A minibinder against a Mycobacteriaceae amidase

The starting design was a minibinder of 81 residues that lay against an amidase from Mycobacteriaceae through two helices, its third strand and some loop residues. All structures and effects were computed, each effect by comparing the modelled interfaces of two designs, and none was measured.

Target sequence: MRNGARITITCYARGTVFDGGPYDMSTDLWNRLADGGYVTDAMLDTGSDDPVVPPCATESMRPAQPRAAGRTVGSNPGEEGSALWGALEKWYFASGKRSYPAVDGAPRDLASSARAAGWTVVREPRDRAVVVIPPGVLDAPGTGHVAWVDATSSRPDGTYLRITEMAAPDTAPHIWSGRTVRALPELSYILLP

Starting binder: RKKTPKNENKKYRYRIDMVFFFPDTGKVVPITVEYYSDTDDAYEIMFSDKVHNQAFAELEKYEGGGFATWRLESIRIERIR

This is the structural model for those sequences.
């Protein structure tokens, strides 16, 4: 018997682009499991890169709001090994190695700095975004914290973020780590254009 | 069904060895992935969403994946083609 569970998919939705997996795919196709979760098509052996089930009537994605392109700088404005530096390296490569946002100041002020530089900042959880974490929230220090949102997931009790971070609370500079946290109303998200 | 085999048309093949530490359980989990790319730049490979996502797909099979708290203890990137 295969070591994996048998998986029944019922419908598809378009969502965040997943890039990678065993087939080296880039796809926005997600397949809904019988028990209510979603799995990226990049991880399924369905025999096709196209949907093999009907679209989810109740799970359609809304079009994203247009995203502003703010001011940029040519080098990472964060101190190397800091939380800001790590999040902005993720931003840089996610943007296609184009530039860094022209932000400044401590992480706790980064949402304001990003808005002032013309970037879109929202309170709704978004993947492939820099999350800004105020002091005392999710163990953030007095200067605040920032991280990269790899993924979001809906659960019965709320939305969760899978984040990758540098210099997480109580962690040394230059150290990458990750955790899954509840999306809290105090958080802000700086979006790619 | 079967999807297209790994992308053999890329210029380079990399082996990426990572060691993850899971503080909640104390476990150390080595993960090796192969990655095909047209870039000869290990720094770019290290920050690639594709490598990150592939590592997490492997972790999902073994330790509950990237939803657990983890720390990257080491990463080694070697071009093998």
């Amino acid at each position: 018997m295969r070591n994996g569970a048998r998986i029944t998919i019922t419908c598809y939705a378009r969502g965040t682009v997943f890039d990678g997996g065993p087939y080296d795919m880039s796809t926005d196709l997600w397949n809904r499991l019988a028990d209510g979760g979603y799995v990226t098509d990049a991880m399924l052996d369905t025999g096709s890169d196209d949907p093999v089930v009907p679209p989810c009537a109740t799970e359609s994605m809304r079009p994203a709001q247009p995203r502003a392109a703010g001011r940029t700088v040519g080098s990472n404005p964060g101190e190397e090994g800091s939380a800001l530096w790590g999040a902005l390296e993720k931003w840089y490569f996610a943007s296609g190695k184009r530039s860094y946002p022209a932000v400044d100041g401590a992480p706790r002020d980064l949402a304001s700095s990003a808005r002032a530089a013309g970037w879109t900042v929202v309170r709704e959880p978004r993947d492939r975004a820099v999350v800004v974490i105020p002091p005392g929230v999710l163990d953030a220090p007095g200067t605040g914290h920032v991280a990269w949102v790899d993924a979001t997931s809906s659960r019965p009790d709320g939305t969760y973020l899978r984040i990758t971070e540098m210099a997480a609370p109580d962690t040394a500079p230059h150290i990458w780590s990750g955790r899954t946290v509840r999306a809290l109303p105090e958080l802000s998200y700086i979006l790619l254009p | 069904r079967k999807k297209t085999p790994k992308n053999e048309n890329k210029k380079y093949r990399y082996r990426i060895d990572m060691v993850f530490f899971f503080p909640d359980t104390g476990k150390v989990v080595p993960i090796t992935v192969e990655y095909y790319s047209d870039t000869d730049d290990a720094y770019e490979i290290m920050f690639s969403d594709k490598v990150h996502n592939q590592a997490f797909a492997e972790l999902e099979k073994y330790e509950g994946g990237g939803f657990a708290t983890w720390r990257l203890e080491s990463i080694r990137i070697e071009r093998i083609r």

In the binder's first helix, Y43, E44 and F47 covered target F93, with E44 also pairing with target K97. In the second, D49 formed a salt bridge with target R128 and F56 rested on target R162. Binder W70 and L72 made backbone hydrogen bonds with G178 and W176 of a target strand. Each step below made two replacements in the binder and was compared with the parent sequence, the best design up to that point.

1. Replacing Y with K at position 36 and D with L at position 49 was predicted to diminish binding. Position 36, in the second strand, had no lasting target contact in either form. L49 gave up the salt bridge with target R128 and lay against K90 and A94, perhaps a poor exchange on so charged a surface.

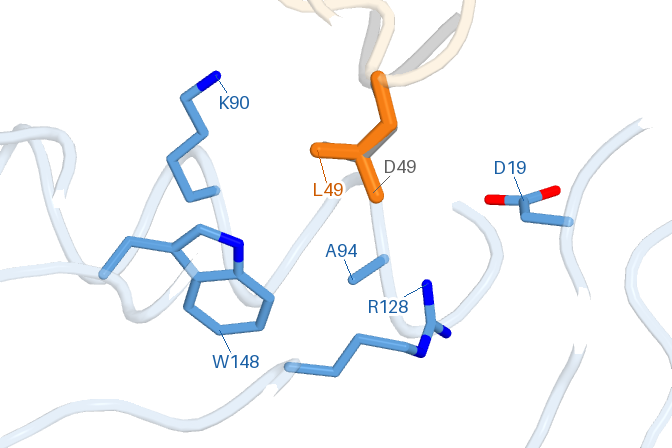
D to L at position 49 near target K90, A94 and R128, with the old side chain gray, the new one orange and target residues blue. Here and below, any dashes link polar atoms that lie close in one sampled model; the text goes by what most predictions agree on, which may be fewer bonds.

2. With Q to N at position 54 and A to E at position 57, computed binding was essentially unchanged, and the parent sequence was kept. These second-helix residues had only grazed target G21 and M43, respectively, and their successors made no steady contact, so little was lost or gained.

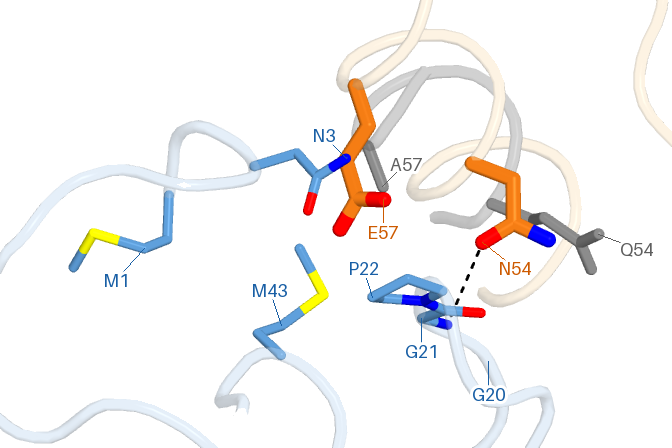
Q to N at position 54 and A to E at position 57, with target G20, G21, P22 and M43.

3. Computed binding went down when K to E at position 2 accompanied D to L at position 49. The terminal loop lost only a faint touch on target G47, while L49 again traded R128 for K90 and A94, and the binder shifted. Two losses sharing this leucine suggested that the site preferred a polar residue, although the replacement was never tested alone.

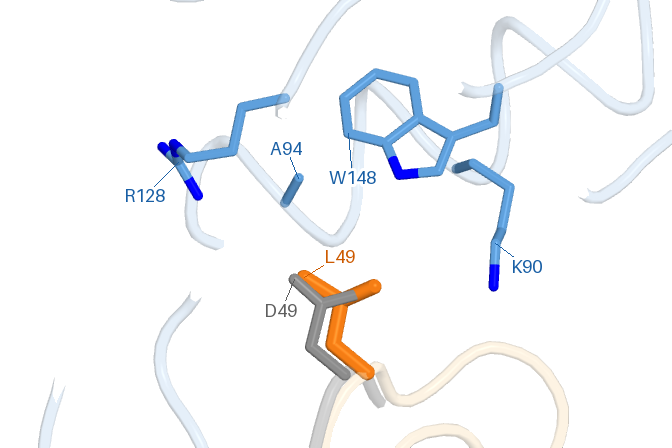
D to L at position 49, with target K90, A94, R128 and W148.

4. The combination of M to F at position 46 and H to A at position 52 was predicted to stabilize the complex, and it became the parent sequence. In the first helix, F46 reached target W176, which methionine had not steadily contacted. In the second, A52 dropped the histidine's slight contacts with target K90, D150 and T164. The binder settled differently, plausibly through aromatic packing, relief of crowding, or both.

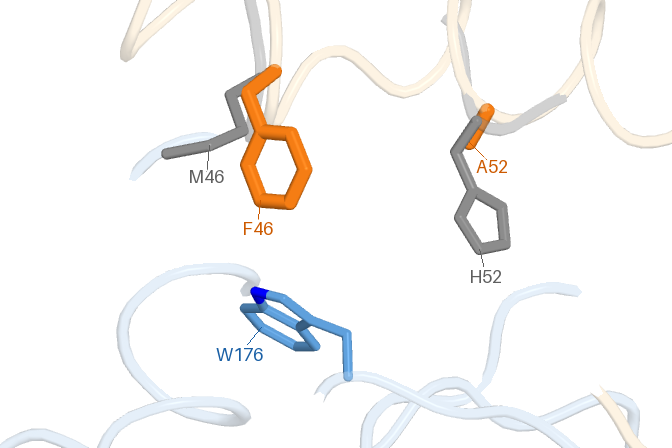
M to F at position 46 and H to A at position 52, with target W176.

5. Changing E to S at position 44 and L to I at position 72 sent computed binding sharply down. S44 still touched target F93, but a hydrogen bond took the place of the salt bridge to K97. I72 preserved the backbone bond and packing with target W176. The lost charge pair may have mattered, though the binder also moved and a branched isoleucine could have altered the strand's fit.

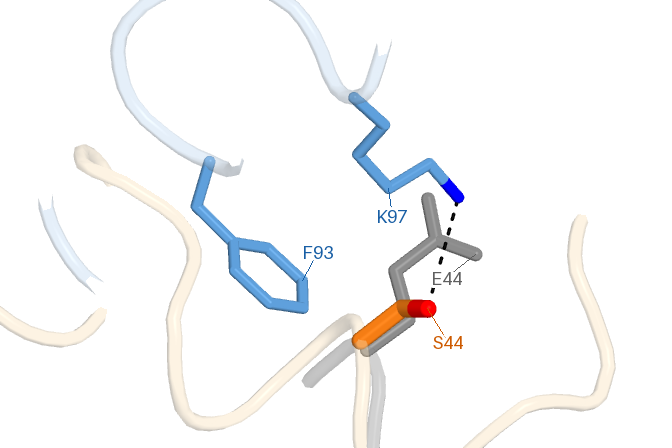
E to S at position 44, with target F93 and K97.

6. The pair I to V at position 31 and A to V at position 68 was computed to be favorable and was carried forward. Position 31, in the second strand, stayed off the target, while V68 added a light touch on target T180 to those on G178 and R179. Valine suits strands and may have steadied this one, but the contacts explained little.

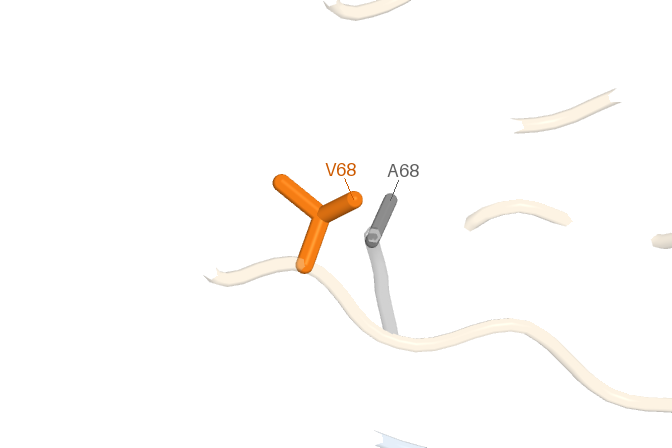
A to V at position 68, with no target residue near enough to be drawn.

7. Replacing F with L at position 47 and W with F at position 70 was predicted to destabilize the complex severely. The variant could not be placed reliably on the target. In the parent sequence, F47 had lain among target W85, E89, F93 and W176, and W70 had covered T164 and W176 through G178. Shrinking both probably removed too much hydrophobic surface.

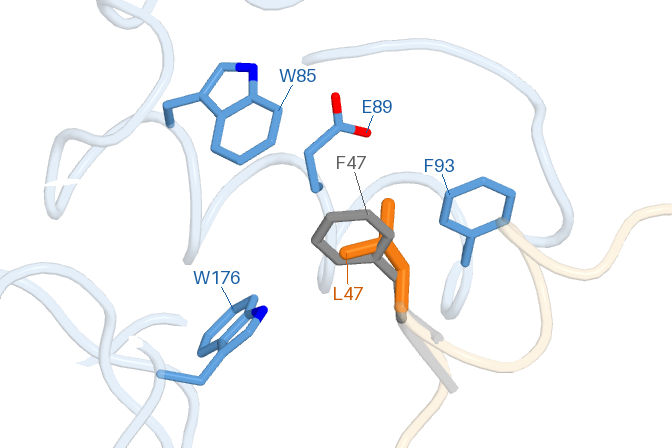
F to L at position 47, with target W85, E89, F93 and W176.

8. Computed binding fell steeply with E to T at position 34 and F to P at position 67. Position 34, in the second strand, had no steady contact before or after. In the loop, P67 leaned on target Y160 where phenylalanine had brushed T180, and elsewhere binder F47 left W85 and F56 left R179. A rigid proline may have distorted the approach to the third strand.

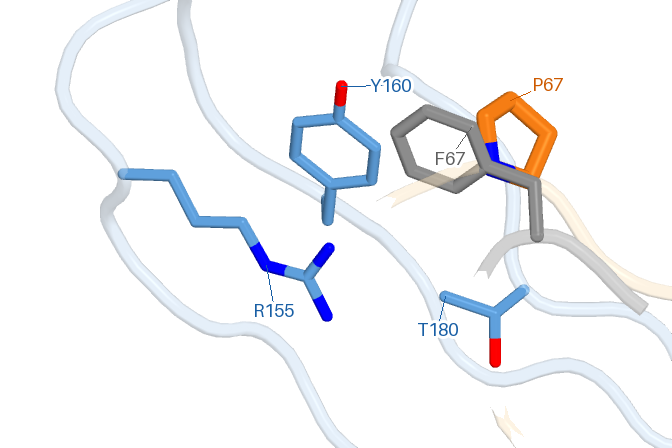
F to P at position 67, with target R155, Y160 and T180.

9. Together, E to D at position 44 and E to Q at position 60 were computed to be unfavorable. D44 retained target F93 and the salt bridge to K97, but neutral Q60, in the second helix, lost its bridge to R162. The binder shifted and its Y43 left target E89. Either the missing charge or the shorter reach of aspartate could have been responsible.

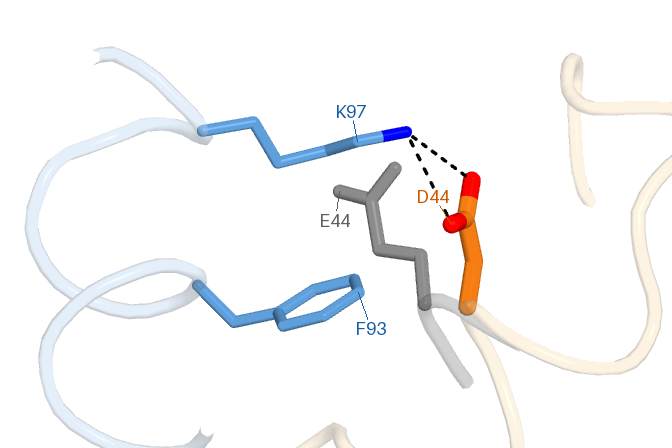
E to D at position 44, with target F93 and K97.

10. A large drop in computed binding followed Y to S at position 43 and R to Y at position 71. No dependable binding position emerged. Y43 had hydrogen-bonded to target E89 and packed against F93, while R71, in the third strand, had lain along I175 and S177. Serine may have been too short to cover F93, or tyrosine awkward on the strand.

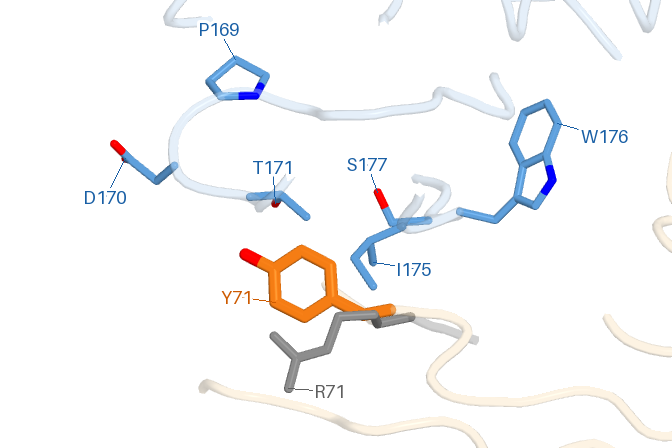
R to Y at position 71, with target D170, T171, I175 and S177.

11. Introducing D to Y at position 41 and A to N at position 52 was predicted to diminish binding greatly. Loop position 41 had no steady partner in either form, and N52 only skimmed target K90 and D150. The binder nevertheless moved, parting Y43 from target E89 and F47 from W85, which hinted that position 52 had little spare room.

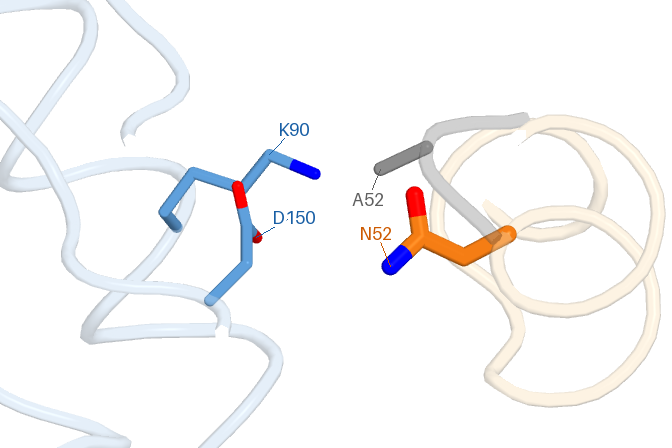
A to N at position 52, with target K90 and D150.

12. Y to K at position 43, with A to D at position 57, was predicted to boost binding and gave the next parent sequence. K43 lost target E89 but still lay on F93, as lysine's long hydrocarbon stem allows. D57 formed a salt bridge with target R162 that alanine could not, and that glutamate had not made in step 2. As the binder shifted, its D41 and D49 paired with target K97 and K90, so better charge matching was a plausible cause.

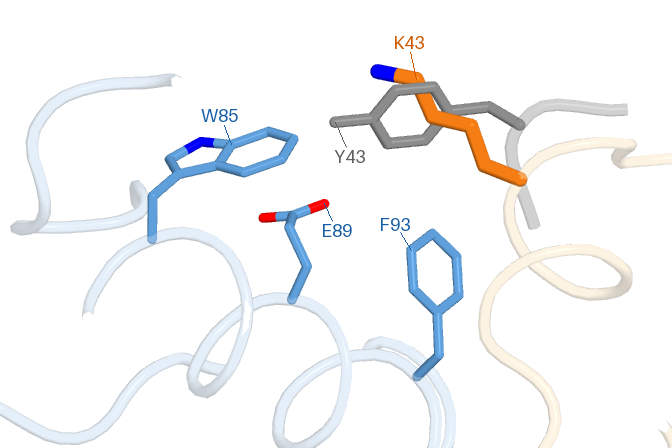
Y to K at position 43, with target W85, E89 and F93.

13. Computed binding held about level with D to S at position 49 and W to F at position 70, and the parent sequence stayed. S49 lost the bridge to target K90 but kept a hydrogen bond to W148 and gained one to D150, whose like charge had sat close to the aspartate. F70 retained only target G178, including the backbone bond. This tolerance pointed to position 47 as the likelier cause in step 7, unless serine masked a loss here.

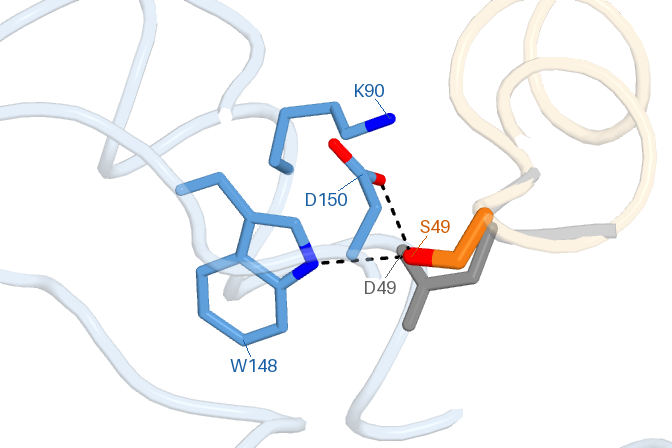
D to S at position 49, with target K90, W148 and D150.

14. Replacing A with L at position 52 and V with L at position 68 was computed to be strongly unfavorable. L52 made only glancing contact with target K90 and T164, and L68 lost the backbone hydrogen bonds that valine had by then formed with T180. The binder shifted, taking K43 off target F93 and F47 off K90. Extra bulk at either site may have unseated it.

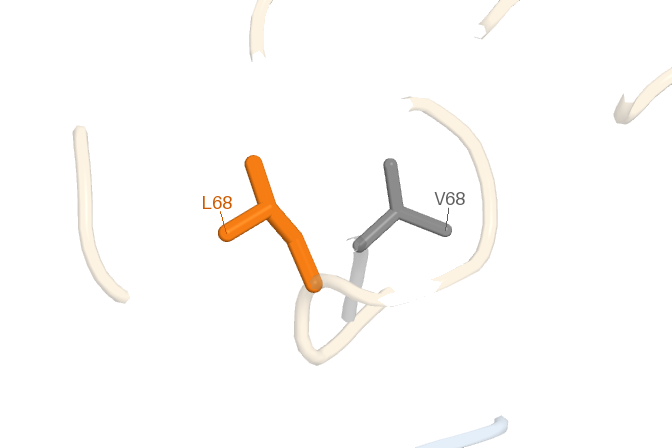
V to L at position 68, with no target residue within drawing range.

15. N to W at position 53 and F to Q at position 56 were together predicted to destabilize the complex markedly. N53 had hydrogen-bonded to target R162 and the backbone of D150, whereas W53 lay on F18. Q56 scarcely reached R162, where phenylalanine had covered R162, G178 and R179. The binder moved and D57 lost its salt bridge, suggesting that the second helix had lost its hold on this patch.

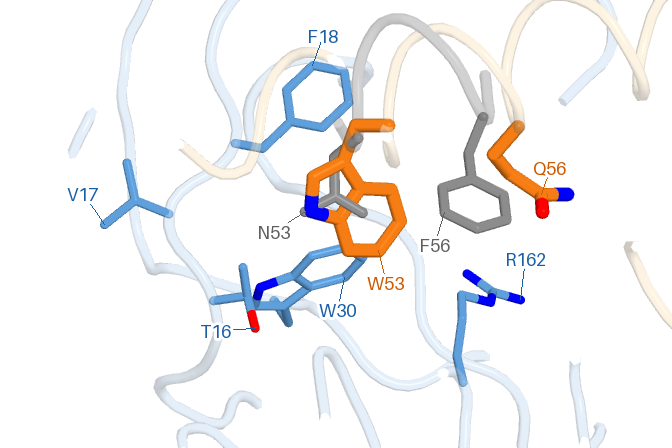
N to W at position 53 and F to Q at position 56, with target F18, W30 and R162.

The best design was that of step 12, which also carried the replacements of steps 4 and 6. Its interface was modelled with confidence, and its predicted binding was far better than that of the start.

Final binder: RKKTPKNENKKYRYRIDMVFFFPDTGKVVPVTVEYYSDTDDAKEIFFSDKVANQAFDELEKYEGGGFVTWRLESIRIERIR

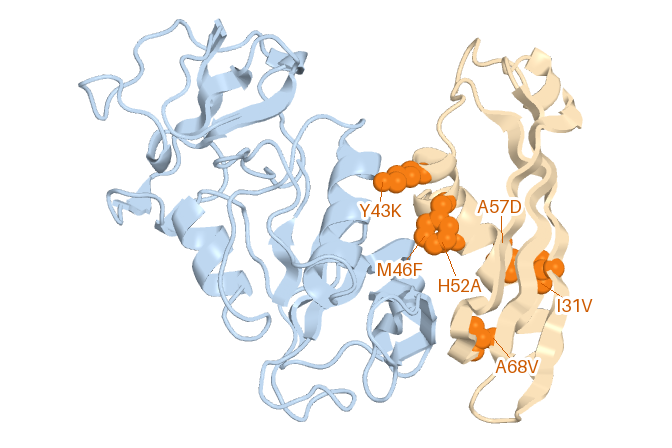
The final complex, with the target pale blue, the binder pale orange and side chains that differ from the start as orange spheres.

Overall, the predictions favored phenylalanines at binder positions 46 and 47 against the target's aromatic patch of W85, F93 and W176, with a long side chain at 43 across F93. They favored acids at 41 and 44 facing target K97, and at 57 and 60 facing R162, which also took N53 and F56. The third strand paired with target W176 to T180 through V68, an aromatic residue at 70, and L72. Position 49 appeared to suit a small polar residue, and position 52 alanine. With the caution that every replacement came in a pair, the predictions argued against leucine at 47, 49 or 68, added bulk at 52 or 53, proline at 67, and shortening or neutralizing the glutamates at 44 and 60.